Interviewer: What is the target?

Designer: A DUF6881 domain-containing protein from Bacillota, possibly just one domain of it.

Interviewer: The target reads: MKEYIKLFWNHKLDKEPKVILYEVDVDNERLVSRAIDVYFDRSTNNVENFYAEVLEIAPIPKVEELNKGIWGTEIRACLIDKEEFDKTWINLIYDGTMM

The starting antibody Fv, numbered sequentially along each chain, reads: VH: QVQLVQSGAEVKKPGASVKVSCETSGYTFDNGGVSWVRQAPGHGLEWMGWIRPLKGHANYAQKLQGRVTMTTDTSTSTAYMELRSLRSDDTAVYYCARRDSKSRRKEYWGQGTLVTVSS VL: DIQMTQSPSSVSASVGDRVTITCRASQGIYKNLAWFQHKPGKAPKLLIYAASKLQSGVPSRFSGSGSGTDFTLTISSLQPEDFATYYCQQFFLRTLTFGQGTRLEIK

Modelled complex:
Amino acid sequence: MKEYIKLFWNHKLDKEPKVILYEVDVDNERLVSRAIDVYFDRSTNNVENFYAEVLEIAPIPKVEELNKGIWGTEIRACLIDKEEFDKTWINLIYDGTMM
Amino acid sequence: QVQLVQSGAEVKKPGASVKVSCETSGYTFDNGGVSWVRQAPGHGLEWMGWIRPLKGHANYAQKLQGRVTMTTDTSTSTAYMELRSLRSDDTAVYYCARRDSKSRRKEYWGQGTLVTVSS
Amino acid sequence: DIQMTQSPSSVSASVGDRVTITCRASQGIYKNLAWFQHKPGKAPKLLIYAASKLQSGVPSRFSGSGSGTDFTLTISSLQPEDFATYYCQQFFLRTLTFGQGTRLEIK
């Protein structure tokens, strides 16, 4: 079962993503299967095998936990559907909210 | 089967630059990032940054921001780390590292590259 | 950057001892913490990921606990091959930091 999360990251670092879209494998410890990094200019970076790019494997919390600040108050999140994720994956540019 | 092979040891003078290479084999280069870590003599591991090959997006440790550049060449499956304005306390063994996308539980490290900065 | 502080800086112990090493993050990092073992002349070896999950091939005498800012690595019965330097590492929102290390020495 997959869950799709849009994460809004409030920061001022111009080389870090502003929005992150996660495809979460709920049946596999909530580990990320795909991710889309969205930058301030709305360009995107598609990431398959998310954990191959990092030295650490960690599960993605549920949206309600994220909104309660488990990753800090600079983070907000909402659920999205697979269609929105796949559209962004294909288009290489993000047309959603940036908050 | 995955191998990370780094360039050889280097001796540099203060103020110079060094560029260390890390060639990946047995793994799809474009899908994973490369981290760079160093260890000075008598010190612990220090993360320097990482780079995603496809878009060239890099994230650097704040202490090194402005002195370090990480790049990739996808045609040769090679990542590069360049450290500029070298100081004697940049003497260290420099490592590249990646995780195996198939297992998610294996990590791969290069053999290390000794960079010595001396007058 | 998130600072990771390990305690103690070194510990002297005997085979069979229980050893506890702690790691504190300068801000909350949830479960985004790993423990590594590093021996001279070898690449670091991953022991624990996601704060508490044992890496494949790592003996069950190693365990990790914690969430948020405070984390612990425990070796329940020290073996001769466990004398090494141990590092915690965080990876939280595209940042990565090691602790300064804890050297575990034979008594």

Where is the site?

Designer: It centres on the target's helical Y51 to V54 and the loop running through L55, E56 and I57 to P61. Nearby lie hydrophobic W9, W71 and I75, and acidic D37. All structures and binding changes here are computed, with none measured.

Interviewer: What does VL F91Y do to predicted affinity?

Designer: It decreases. F91, in CDR-L3, rests against the target's V54 and E56, while the tyrosine mutant has no reliable placement. The added hydroxyl may be hard to accommodate in this setting.

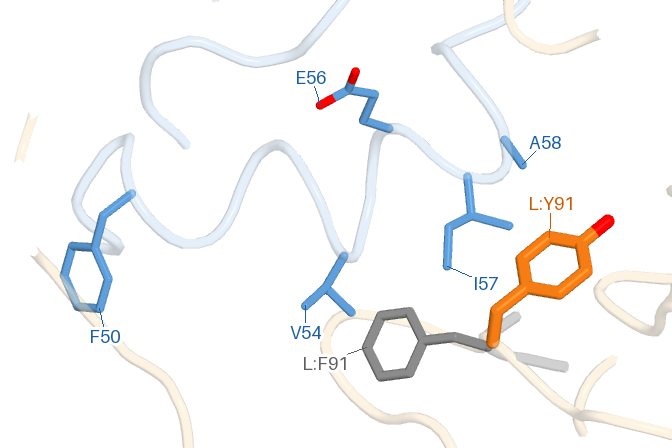
VL F91Y near target V54, E56 and I57, with the old side chain gray, the new one orange and target residues blue. Only one of the repeated predictions is pictured each time, with dashes for its possible hydrogen bonds; a bond that most other predictions lack is treated as absent in the text.

Interviewer: Is binding preserved, improved or reduced following VH N31S?

Designer: Preserved, in the prediction. This CDR-H1 asparagine only grazes the target's N49 and E53, and serine only grazes E48 and F50. Elsewhere, VH R105 gains a salt bridge to target E29 while VH R52 loses one to E53. We keep asparagine.

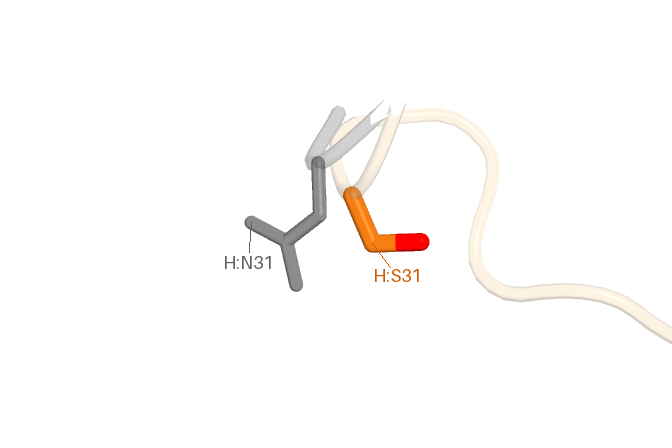
VH N31S, with the old binder overlaid on the new pose and no target residue close enough to draw.

Interviewer: Does VH R104P weaken or strengthen binding?

Designer: It strengthens predicted binding. The CDR-H3 arginine merely brushes the target's N28, L31, Y51 and I57, whereas proline settles against Y51. A compact, rigid ring plausibly suits that aromatic surface better than a flexible, charged chain. This becomes the incumbent.

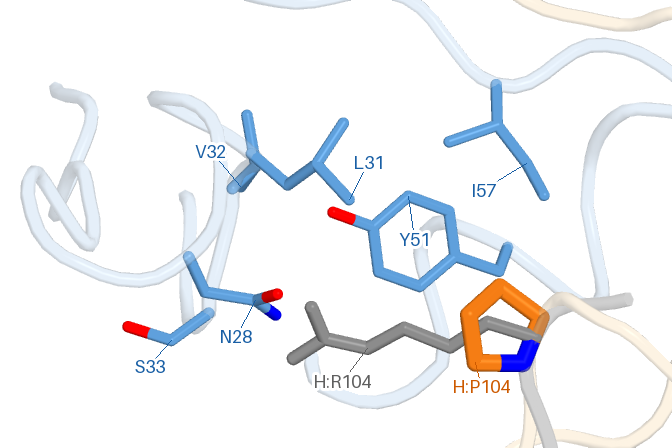
VH R104P with target N28, L31, Y51 and I57.

Interviewer: How does VL F91Y affect affinity on this background?

Designer: Predicted affinity decreases again. Phenylalanine still lies against target V54 and E56, and the tyrosine mutant again docks uncertainly.

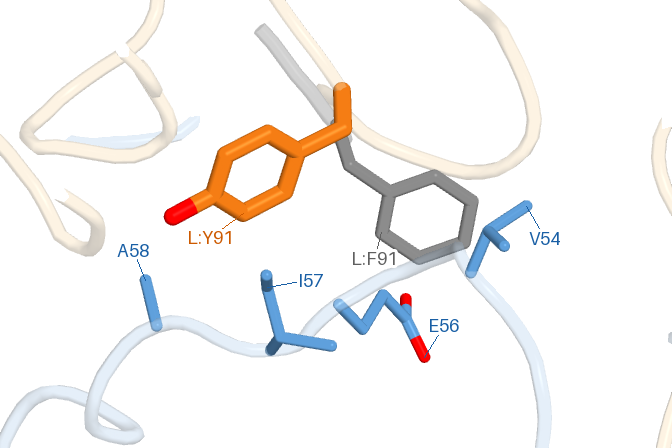
VL F91Y with target V54, E56, I57 and A58.

Interviewer: What happens to binding following VH R52H?

Designer: It is predicted to be reduced. R52, in CDR-H2, leans on the target's E53, and histidine leaves no dependable pose. Being shorter and mostly neutral, it probably suits this acidic region less well.

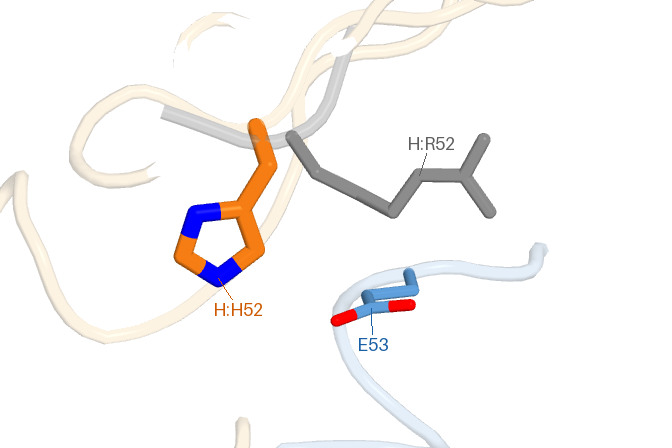
VH R52H overlaid on the earlier design's pose, beside target E53.

Interviewer: Is VH R52I weaker or stronger?

Designer: Weaker, by prediction. Arginine's contact with target E53 gives way to an unresolved arrangement. Isoleucine offers bulk without reach or charge, which suggests that hydrophobic contact alone is insufficient.

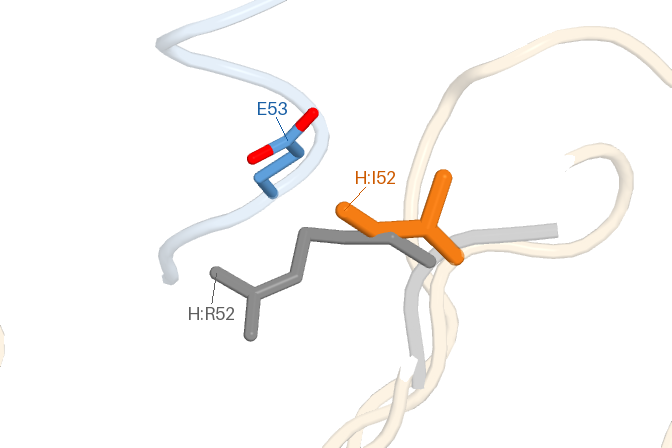
VH R52I overlaid on the earlier design's pose, beside target E53.

Interviewer: What is the effect of VL L93I?

Designer: Computed affinity decreases. This CDR-L3 leucine nestles among the target's W9, W71 and I75, and the isoleucine mutant cannot be placed reliably. The two are equally large, so branching nearer the backbone may spoil the fit.

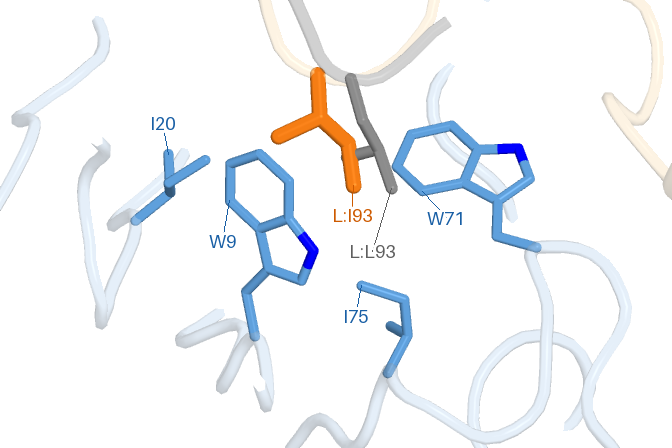
VL L93I with target W9, I20, W71 and I75.

Interviewer: Does VL Y30F preserve, improve or reduce binding?

Designer: It preserves modelled binding. Either ring at this CDR-L1 position lies against the target's P59, P61, I70 and W71, so the hydroxyl seems dispensable. The incumbent keeps tyrosine.

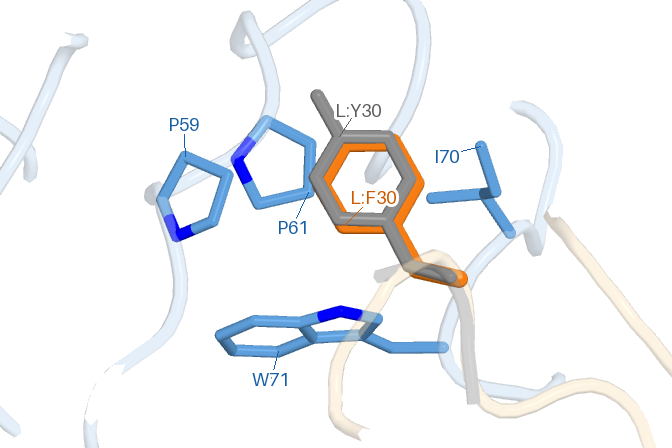
VL Y30F with target P59, P61, I70 and W71.

Interviewer: Does VL F92S weaken or strengthen binding?

Designer: It weakens it in the model. F92, in CDR-L3, presses against target W71, and with serine the pose is uncertain. A small polar side chain probably covers too little of the tryptophan.

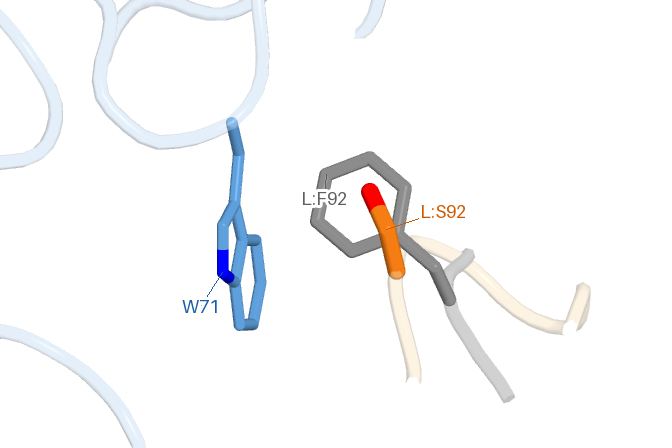
VL F92S beside target W71.

Interviewer: And how does VL F92L affect affinity?

Designer: Predicted affinity increases greatly, making this the incumbent. Leucine keeps the contact with target W71, so a hydrophobic side chain apparently serves without being aromatic. Meanwhile VH S35 loses touch with target L55, and VH R52 with E53. The contacts don't explain so large a gain.

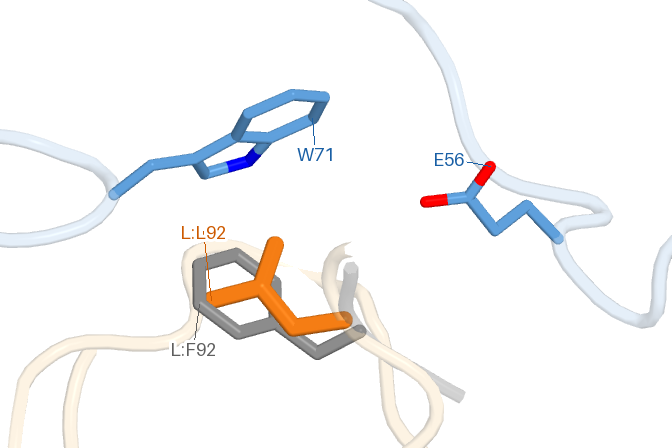
VL F92L with target E56 and W71.

Interviewer: How does binding fare with VH G33A, VH R99P and VL F91Y together?

Designer: It is predicted to improve, and all three carry forward. In CDR-H1, alanine keeps glycine's backbone hydrogen bond to target A52 and adds contact with L55. In CDR-H3, proline meets target A52 and L55, where arginine meets Y51 and I57. VL Y91 retains phenylalanine's contacts with target E56 and I57, gives up L55 and A58, and hydrogen-bonds to I57's backbone.

Interviewer: Why is tyrosine acceptable now?

Designer: Perhaps its surroundings have changed enough, as VL L92 is also present. No substitution is isolated here, so none can take the credit.

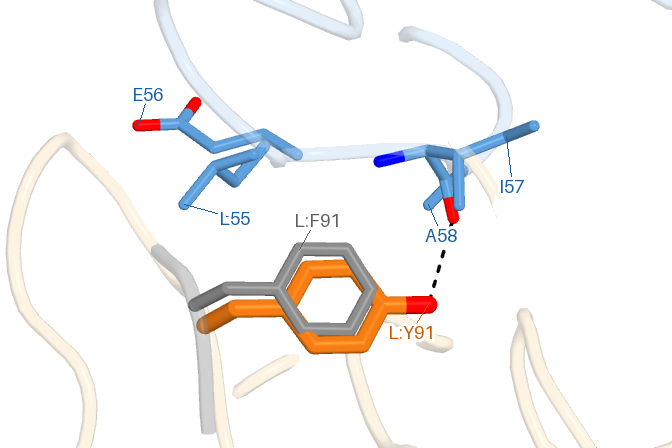
VL F91Y with target L55, E56, I57 and A58.

Interviewer: Does VL Y49H weaken or strengthen binding?

Designer: Neither; the prediction is steady. Both rings at this framework position touch target I57, although the mutant loses the contact between VH H57 and target Y39. Tyrosine stays.

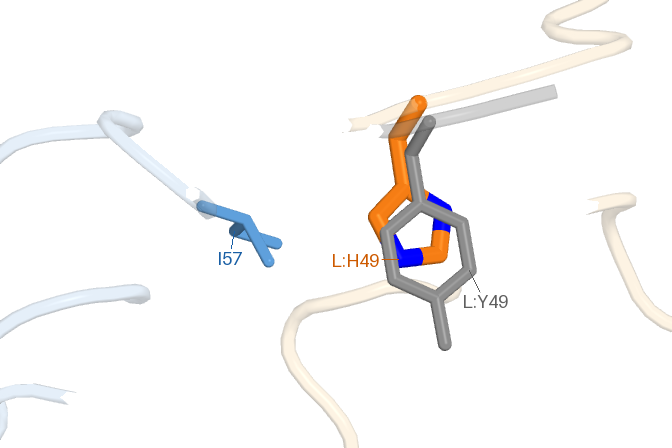
VL Y49H beside target I57.

Interviewer: What do VH G32W, VH A33W and VL L93I together do to affinity?

Designer: It falls sharply in the prediction, with no trustworthy pose. In the incumbent, VH G32 skims target A52 and E53, VH A33 meets A52 and L55, and VL L93 sits among W9, W71 and I75. Tryptophans could crowd the target's helix, but L93I is also unfavorable alone, so the blame cannot be apportioned.

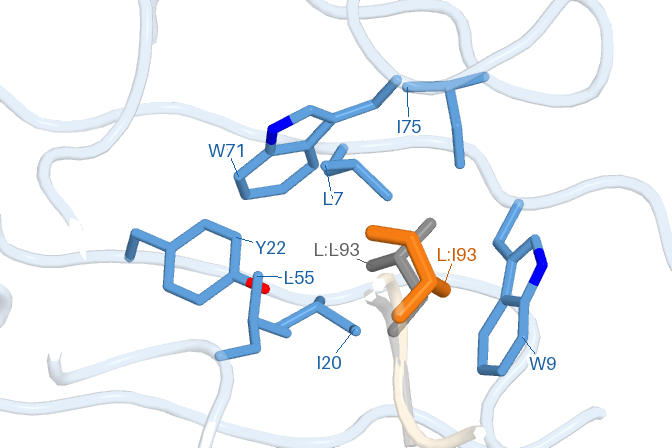
VL L93I with target W9, L55, W71 and I75.

Interviewer: Is binding preserved, improved or reduced following VL L96M?

Designer: Improved, as modelled. This CDR-L3 leucine makes no consistent target contact, while methionine reaches L55. Its longer, flexible chain probably bridges the gap to that hydrophobic side chain. This is the new incumbent.

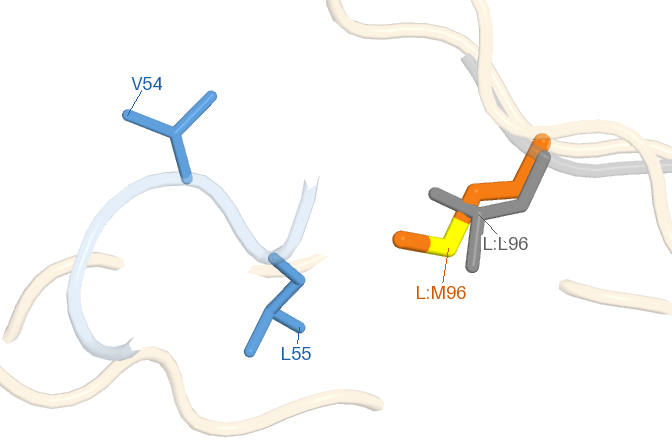
VL L96M with target V54 and L55.

Interviewer: Does VH R52N weaken or strengthen binding?

Designer: It greatly weakens predicted binding. Here arginine forms a salt bridge with target D37 and rests against E53. Asparagine instead hydrogen-bonds to target N45 and the backbone of N46, and the pose shifts. Those neutral bonds seem a poor exchange for the charge pairing.

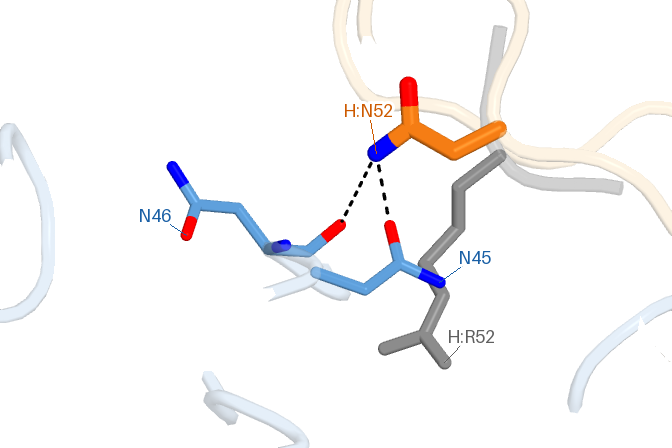
VH R52N with target N45 and N46, the old binder overlaid on the new pose.

Interviewer: Which design is best overall?

Designer: The one carrying VH G33A, R99P and R104P with VL F91Y, F92L and L96M. It is predicted to bind far better than the start, with a confidently modelled interface.

Its sequence is: VH: QVQLVQSGAEVKKPGASVKVSCETSGYTFDNGAVSWVRQAPGHGLEWMGWIRPLKGHANYAQKLQGRVTMTTDTSTSTAYMELRSLRSDDTAVYYCARPDSKSPRKEYWGQGTLVTVSS VL: DIQMTQSPSSVSASVGDRVTITCRASQGIYKNLAWFQHKPGKAPKLLIYAASKLQSGVPSRFSGSGSGTDFTLTISSLQPEDFATYYCQQYLLRTMTFGQGTRLEIK

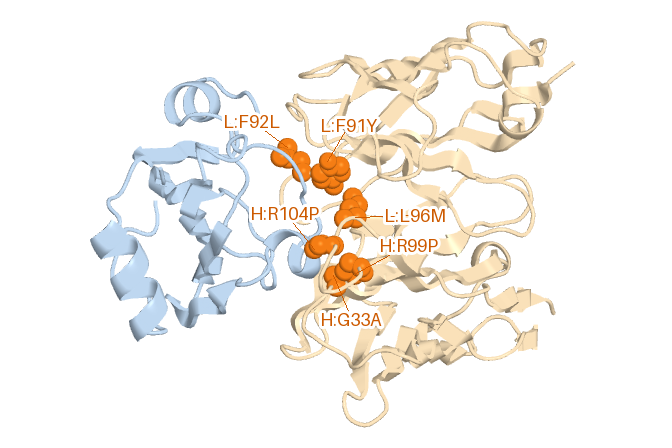
The final complex, with the target pale blue, the binder pale orange and side chains that differ from the start as orange spheres.

Interviewer: What does this target want from a binder?

Designer: The predictions favor closely fitted hydrophobic contacts with charge pairing alongside. Around target W71, they favor leucine at VL 92 and 93, while VL 30 takes tyrosine or phenylalanine against the target's prolines. Target Y51 suits proline at VH 104, and L55 suits methionine at VL 96. VH A33, VH P99 and VL Y91 are supported only as a group. Near the acidic D37 and E53, the predictions favor arginine at VH 52; VL R94 also pairs with D37, though it is untested.

They disfavor shorter, uncharged replacements at VH 52, serine at VL 92, isoleucine at VL 93, and tyrosine at VL 91 without the accompanying changes. Bulky residues at VH 32 and 33 are suspect too, though never tried separately.